Researcher: The target is a nucleotidyltransferase from Actinomycetota, possibly a single domain of it: MNAPRPALVEQGFDGAPRVVNRQLVAVVREEWRVVDRWWTEEPVDRRYFDVVLESGQNVCVYRDQEASSWFTQNA

The starting antibody Fv, numbered sequentially along its heavy chain (HC) and its light chain (LC), is: VH: QVQLVQSGAEVKKPGASVKVSCKAFGYTFTDYGMHWVRQAPGQGLEWVGWINPKSGETNYAQKFQGRVTMTRDTSISTAYMELSRLRSDDTAVYYCARSNISYNPFDIWGQGTMVTVSS VL: DIQMTQSPSSVSASVGDRVTIACRASESVYIFLNWYQQRPGKAPQLLIYAANKLQSGVPSRFSGSGSGTDFTLTINSLQPEDFATYYCQQTFKQTVTFGGGTKLEIK

A model of the two together, with the target as the first chain:
């Protein structure tokens, strides 16, 4: 499992990714939110999307809600 | 079989608020996005906003920020749109529409609710 | 916000004609472009999604084409029930935008 990498993502009205690193998202298969450590000074709030890109590649992307930045991980 | 049924027509005075309901039938309410679109008489379609029925997250068109509130009650599969501080140019038919998951077309629309704002 | 420009704003045509309606986005929406038909007094109905995919139950005389910024809806062999207003819509950006509509009238 590779460490998350910064990604360029264009998102739609619902916060879902439309384009990931210049590849069109063909399908969003699943989305979920991880909220953790909210009682600390280093909270985690991420929205995850399991997507299929136009190439057929499966990719997991997430947005760090506080920083408004996006990352990919291999699915 | 899949359908959206909206509440009935409303007549309001300027400054009042209106709350329109949209009840979903024949599908899992929380699996699809819900949008509100209005159409003034003789005019085109204008997107008001969206709500995620599962999470309650919303996104409103800038024009309506501060005056619109979208909510839902998942126990009765119903979405709501409330528009406050009404003025005459808010007179329109208000539609609810669900968006499909991929490419987000609005594949099912409610019948529309006429809201008339007049003194 | 992306501006969605439809042309023409109205068109007169006869039954049996082939009609094309154009939609241009002010910036790329890739293939996140949908087409709707609205008959007078009725809610809009989805015709085409993802630029060129025909919605279930829609007659095959309707077709869509284009990607990026320039899109076309084509109606082959126009039927009496096709006289309506047509709207394009983009769902790519953080706001949803409709075109201004094209009214198709009987000649």
């Amino acid at each position: 499992m590779n460490a998350p990498r910064p990604a360029l993502v264009e998102q739609g009205f619902d916060g879902a990714p439309r384009v990931v690193n210049r590849q069109l998202v063909a399908v969003v298969r699943e989305e979920w939110r991880v909220v953790d450590r909210w009682w600390t000074e280093e909270p985690v709030d991420r929205r995850y999307f399991d997507v299929v890109l136009e190439s057929g590649q499966n990719v997991c992307v997430y947005r760090d809600q506080e920083a408004s930045s996006w990352f990919t991980q291999n699915a | 079989q899949v359908q959206l049924v909206q509440s009935g027509a409303e007549v309001k005075k300027p400054g009042a608020s209106v709350k329109v309901s949209c009840k979903a039938f024949g599908y899992t309410f929380t699996d699809y996005g819900m949008h509100w679109v209005r159409q003034a008489p003789g005019q085109g379609l204008e997107w008001v906003g969206w709500i995620n029925p599962k999470s309650g997250e919303t996104n409103y068109a800038q024009k309506f920020q501060g005056r619109v509130t979208m909510t839902r009650d998942t126990s009765i599969s119903t979405a709501y749109m409330e528009l406050s501080r009404l003025r005459s140019d808010d007179t329109a038919v208000y539609y609810c529409a669900r968006s499909n998951i991929s490419y987000n077309p609005f594949d099912i629309w409610g019948q529309g609710t006429m809201v008339t704002v007049s003194s | 916000d992306i501006q969605m420009t439809q042309s023409p704003s109205s068109v007169s045509a006869s039954v049996g004609d082939r009609v094309t309606i154009a939609c241009r986005a002010s910036e790329s929406v890739y293939i996140f472009l949908n087409w709707y038909q609205q008959r007078p007094g009725k809610a809009p109905q989805l015709l085409i999604y993802a630029a060129n995919k025909l919605q279930s139950g829609v007659p095959s005389r309707f077709s869509g084409s284009g990607s990026g910024t320039d899109f076309t809806l084509t109606i082959n062999s126009l039927q009496p029930e096709d006289f309506a207003t047509y709207y394009c819509q983009q769902t790519f950006k953080q706001t949803v935008t409709f075109g201004g509509g094209t009214k198709l009238e009987i000649k």

Modeller: All structures and effects on binding here are computed, and none has been tested by experiment.

Researcher: How does the HC S102->T + LC K93->G mutant stack up against the starting design on binding?

Modeller: It is predicted to be ahead, and becomes the running best. In CDR-H3, HC S102 only grazes target A26 and V27, whereas threonine hydrogen-bonds to the backbone of target V28. In CDR-L3, glycine gives up the lysine's salt bridge to target E10 but keeps the backbone hydrogen bond to target F13. Elsewhere, HC I101 meets target A16, HC N104 bonds to target D14 and LC Y30 bonds to target E10, while LC Q94 loses its packing against target Q11. This mutant alone cannot divide the credit between the replacements.

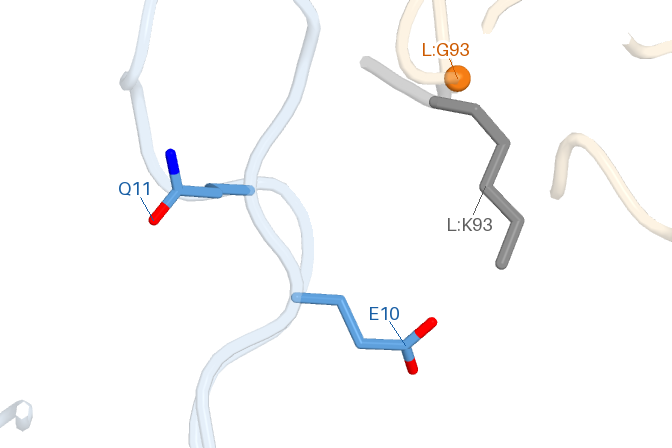
LC K93->G near target E10 and Q11, with the old side chain gray, the new one orange and the target residues blue. In every panel, a dashed line is a polar contact in that particular model; only those that persist from model to model count as bonds in the text.

Researcher: After HC E57->R, does the binder attach better than before?

Modeller: No, it is predicted to attach less well. The CDR-H2 glutamate forms a salt bridge with target R47. Arginine hydrogen-bonds to the backbone of target D14, but brings positive charge close to that same R47, and HC N104 loses its bond to target D14. Trading attraction for repulsion probably outweighs the new bond.

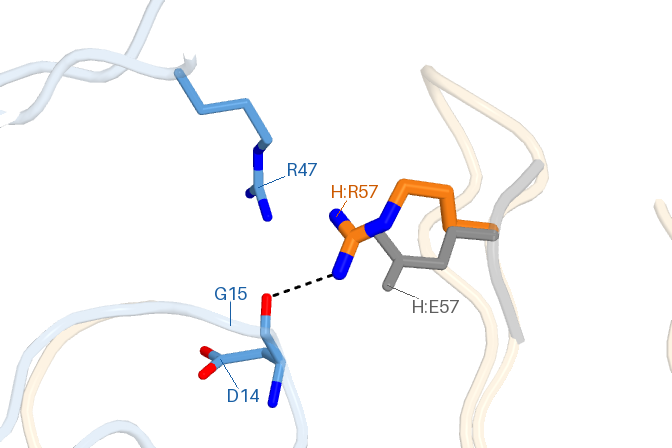
HC E57->R with target D14, G15 and R47.

Researcher: Is HC N104->D + LC Y30->L an upgrade?

Modeller: No, a large predicted downgrade. HC N104 in CDR-H3 hydrogen-bonds to both target D14 and R18, as a neutral amide can. Aspartate makes a salt bridge with the arginine but sits near the like-charged D14. In CDR-L1, leucine keeps contact with target L24, losing the tyrosine's bond to target E10 and its contact with V19. HC I101 also leaves target A16 and V28, and HC T102 loses its backbone partner. Either replacement could be responsible.

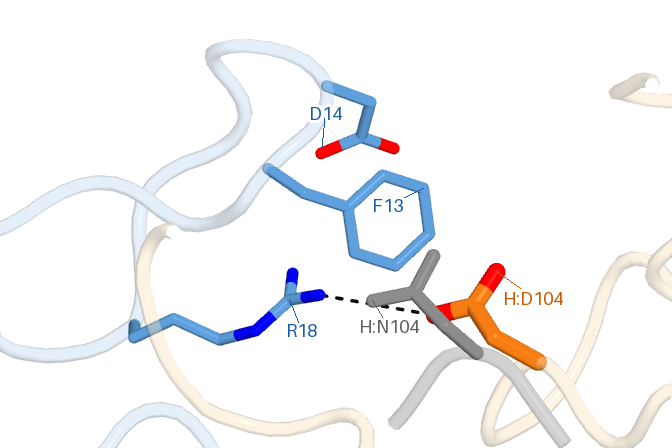
HC N104->D with target F13, D14 and R18.

Researcher: Would LC I31->W be worth keeping for binding?

Modeller: No, predicted binding declines. Either side chain at this CDR-L1 position rests against target L24, so the larger ring finds no new partner. LC F92 gains a backbone bond to target R18, but CDR-H3 loses contact with target A16 and bonds to target A26 and D14. The bulk may shift how the antibody sits.

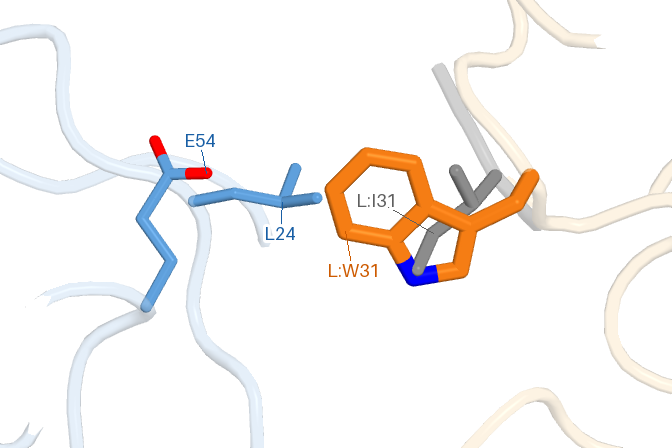
LC I31->W with target L24 and E54.

Researcher: How does LC T95->W compare with the running best?

Modeller: It falls behind in the predictions. This CDR-L3 position only brushes target F13, whether it holds threonine or tryptophan. The contacts do not explain the decline.

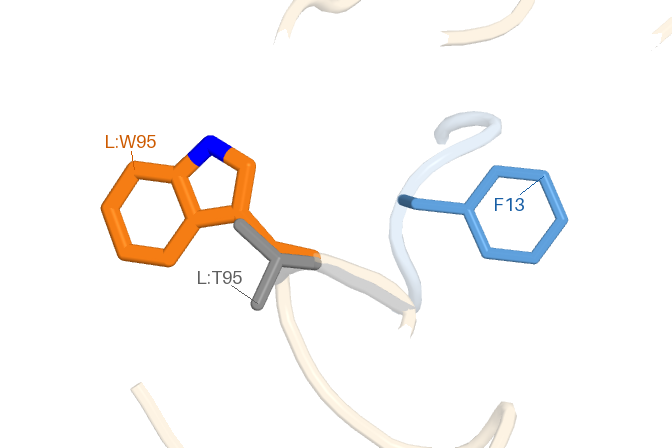
LC T95->W with target F13.

Researcher: Does the binder attach better after LC G93->K?

Modeller: No, it is expected to attach less well. Restoring lysine restores the salt bridge to target E10, but LC Y30 loses its hydrogen bond to that glutamate, so the two may compete for it. The backbone bond to target F13 persists with either residue. This reversal isolates glycine as a contributor to the running best.

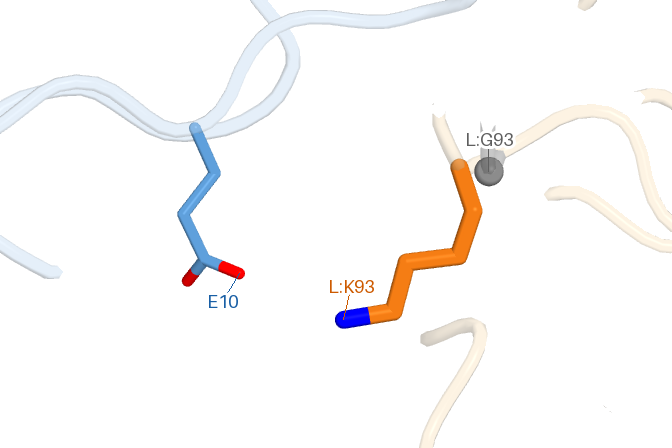
LC G93->K with target E10.

Researcher: Is HC S99->T + LC G93->K an upgrade?

Modeller: No, it is modelled as a steep downgrade. HC S99 in CDR-H3 has no consistent target partner, while threonine reaches target F13. The lysine again pairs with target E10, and LC Q94 settles against target Q11. However, HC I101 and T102 lose their hold on target A16 and V28. Since lysine alone costs less, the threonine probably adds to the harm, perhaps by displacing CDR-H3.

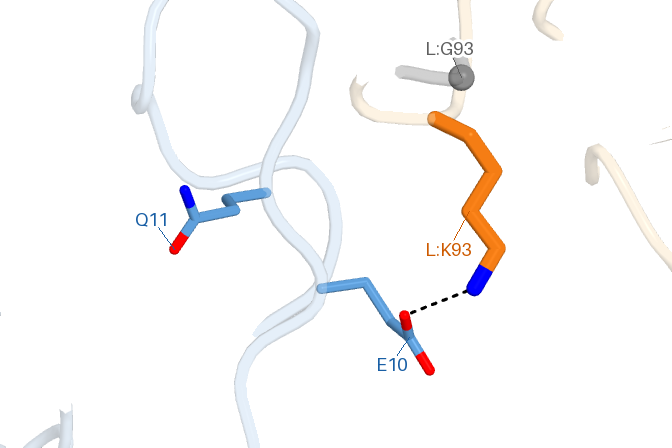
LC G93->K with target E10 and Q11.

Researcher: If LC F32->D were adopted, would it be worth keeping?

Modeller: No, computed binding declines. The CDR-L1 phenylalanine lies against target R18 and L24. Aspartate might seem a natural partner for arginine, yet it scarcely reaches it and forms no salt bridge. The HC I101 and T102 contacts with target A16 and V28 also disappear. A broad ring seems more useful here than an opposite charge.

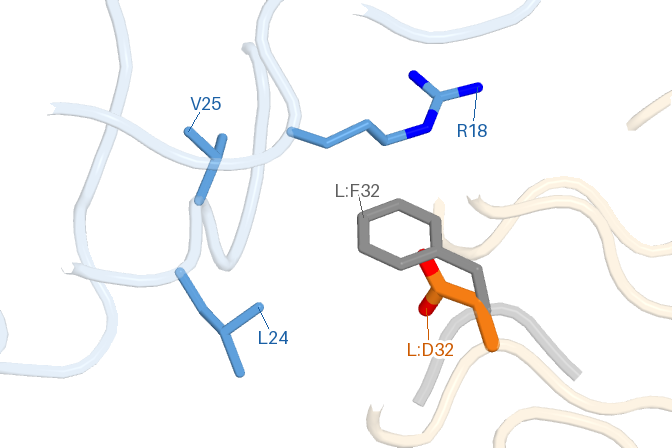
LC F32->D with target R18, L24 and V25.

Researcher: Where does LC F32->A stand against the running best?

Modeller: Behind it on predicted binding. Alanine keeps neither of the ring's contacts with target R18 and L24. HC T102 picks up target V27, and HC Y103 moves its hydrogen bond from the backbone of target A26 to that of V25. With a neutral replacement also losing ground, the missing ring is the likely common cause.

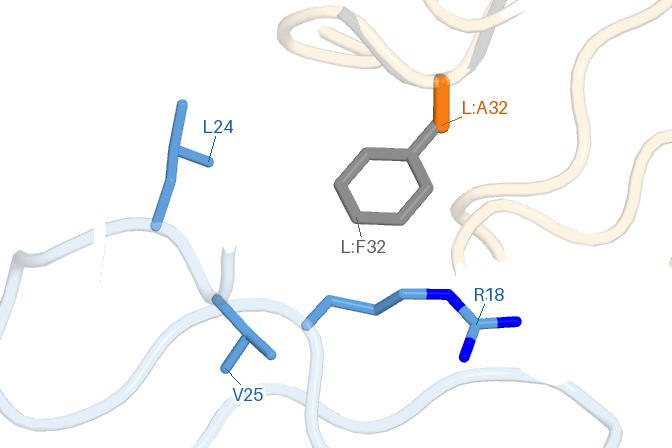
LC F32->A with target R18, L24 and V25.

Researcher: With HC Y103->F, does the binder attach better?

Modeller: Yes, it is predicted to attach better, and this mutant becomes the running best. The CDR-H3 tyrosine rests on target A26 and hydrogen-bonds to its backbone. Phenylalanine keeps only the packing, so the contacts alone do not explain the gain. Possibly the hydroxyl's bond fails to repay the cost of taking it out of water.

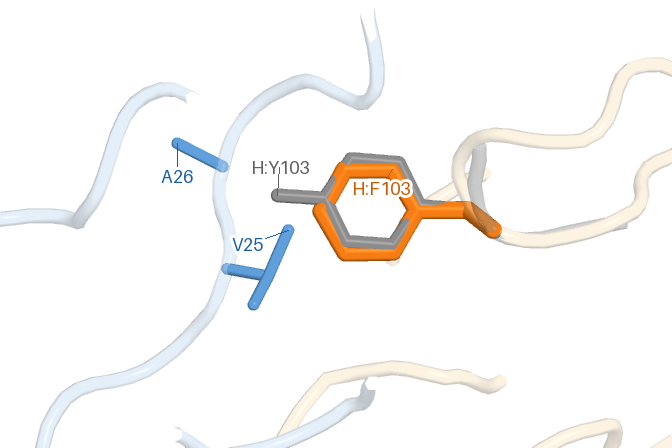
HC Y103->F with target V25 and A26.

Researcher: Is HC W50->K an upgrade?

Modeller: No, a severe predicted downgrade. The CDR-H2 tryptophan covers target F13 and D14. The lysine mutant cannot be placed reliably on the target, so its contacts are unknown. A charged group may be poorly tolerated beside the nonpolar ring of target F13.

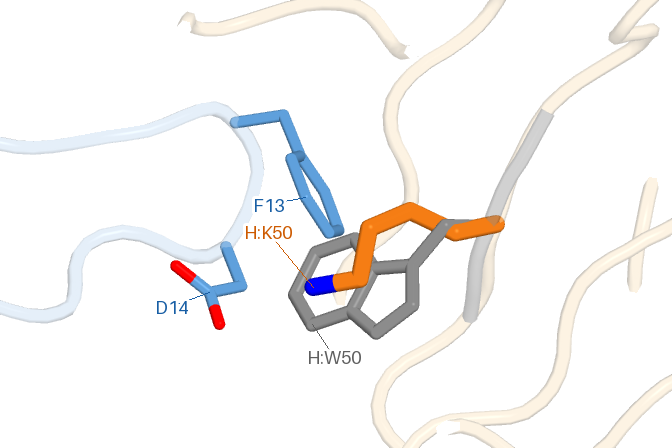
HC W50->K with target F13 and D14, the mutant overlaid on the earlier design's pose.

Researcher: Would LC F32->W be worth keeping?

Modeller: Yes, predicted binding improves, making this the running best. In the preceding design's model, phenylalanine contacts only target R18, while tryptophan spans R18 and L24. The backbone of LC F92 also gains a bond to target R18. Phenylalanine reaches target L24 in other models, so the advantage may be fuller coverage of the same patch.

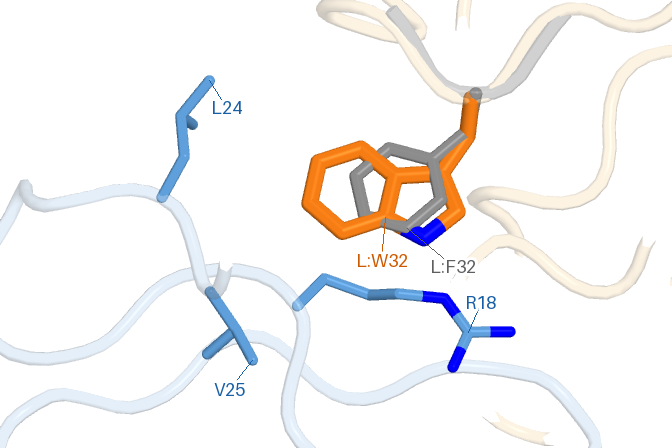
LC F32->W with target R18, L24 and V25.

Researcher: How does HC T102->V + LC F92->V stack up against the running best?

Modeller: Far behind it, by prediction. Valine resembles threonine in shape but lacks the hydroxyl, and at HC 102 it touches target V27 instead of bonding to the V28 backbone. In CDR-L3, LC F92 spans target E10, R18 and V19, whereas valine keeps only R18, without the backbone bond. New contacts form with target A26, V27 and E10, but HC I101 leaves target A16 and V28, and HC N104 releases target D14. The cost cannot be assigned to either replacement alone.

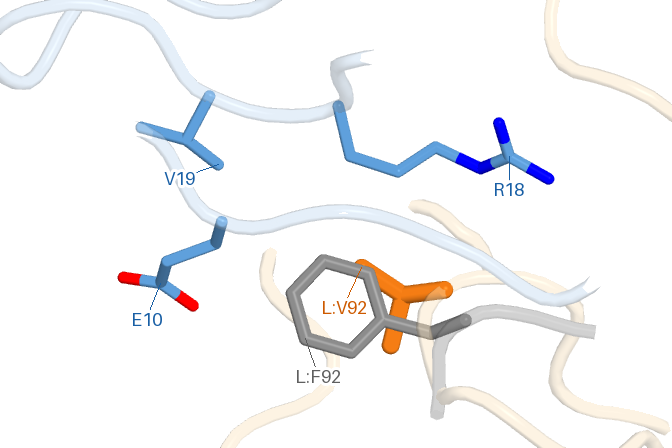
LC F92->V with target E10, R18 and V19.

Researcher: After LC W32->F + LC Q94->E, does the binder attach better?

Modeller: No, it is expected to attach much less well. Phenylalanine still meets target R18 and L24, though with a smaller ring. In CDR-L3, glutamine hydrogen-bonds to the backbone of target Q11, while glutamate, whose charged side chain cannot donate a hydrogen bond, just skims target Q11, G12 and F13. CDR-H3 loses contacts with target A16, A26 and D14. Undoing the tryptophan probably explains part of the drop, and the glutamate's share is not isolated.

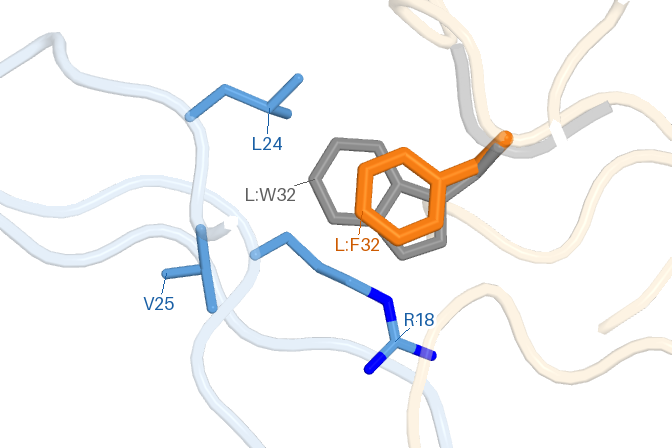
LC W32->F with target R18, L24 and V25.

Researcher: Is HC W50->Y an upgrade?

Modeller: No, more of a predicted sidegrade, so tryptophan stays. Tyrosine lies against the same target F13 and D14, which suggests that a smaller ring can do this job.

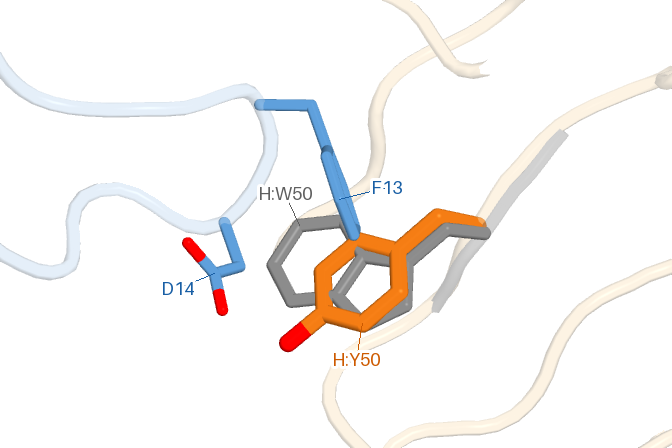
HC W50->Y with target F13 and D14.

Researcher: If HC W50->P were adopted, would it be worth keeping?

Modeller: Not especially; computed binding barely changes, and the running best stands. Proline retains target F13 but loses D14, while HC E57 switches its salt bridge from target R47 to R33. Across tryptophan, tyrosine, proline and lysine, the apparent need is an uncharged surface against target F13, aromatic or otherwise.

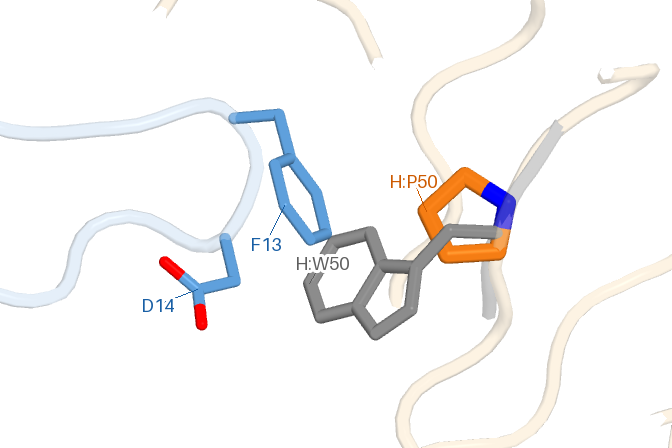
HC W50->P with target F13 and D14.

Researcher: How does LC T91->V compare with the running best?

Modeller: Roughly level in the predictions, and it is not carried forward. This CDR-L3 residue bonds to target R18 through its backbone, and valine does the same, so the hydroxyl seems dispensable.

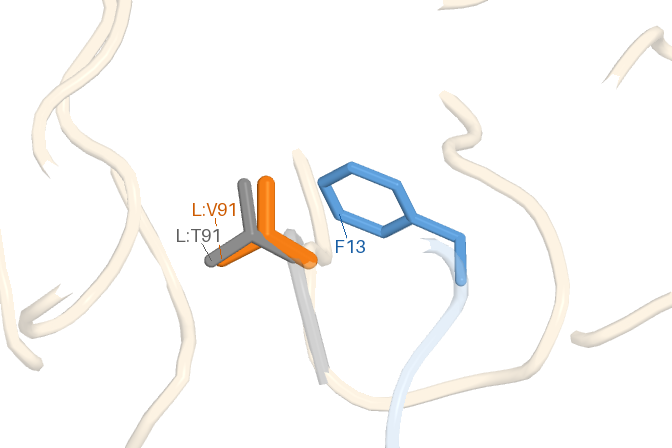
LC T91->V with target F13.

Researcher: Which design is best overall?

Modeller: The one carrying HC S102->T + HC Y103->F + LC F32->W + LC K93->G. It is predicted to bind far better than the start, with a confidently modelled interface: VH: QVQLVQSGAEVKKPGASVKVSCKAFGYTFTDYGMHWVRQAPGQGLEWVGWINPKSGETNYAQKFQGRVTMTRDTSISTAYMELSRLRSDDTAVYYCARSNITFNPFDIWGQGTMVTVSS VL: DIQMTQSPSSVSASVGDRVTIACRASESVYIWLNWYQQRPGKAPQLLIYAANKLQSGVPSRFSGSGSGTDFTLTINSLQPEDFATYYCQQTFGQTVTFGGGTKLEIK

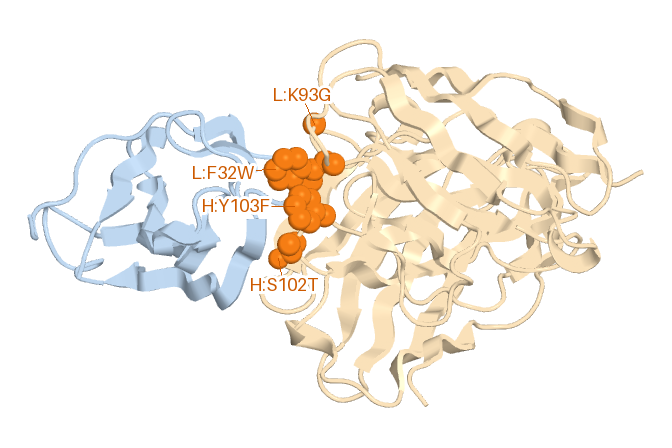
The whole final complex, with the target pale blue, the binder pale orange and the side chains that differ from the start as orange spheres.

Researcher: What does this target want from a binder?

Modeller: The predictions favor surrounding target F13 with uncharged side chains, here HC H35, W50 and N104 and LC V96, while HC N59 and LC G93 bond to its backbone. Over target E10, R18, V19 and L24 they favor broad aromatics: tryptophan at LC 32 and, less certainly, LC Y30 and F92. Glycine is preferred to lysine at LC 93, phenylalanine to tyrosine at HC 103 against target A26, and glutamate to arginine at HC 57 facing target R47.

The favored design also sets HC I101 against target A16 and V28, and uses neutral hydrogen-bonding side chains: HC T102 for the target's V28 backbone, HC N104 for target D14 and R18, and LC Q94 for the target's Q11 backbone. Support for those three comes only from paired replacements.

The predictions argue against like charges near target R47 or, probably, D14, lysine at HC 50, small residues at LC 32, and tryptophan at LC 31 or 95. An added salt bridge or hydrogen bond does not by itself improve predicted binding, so each is best weighed against the contacts it displaces.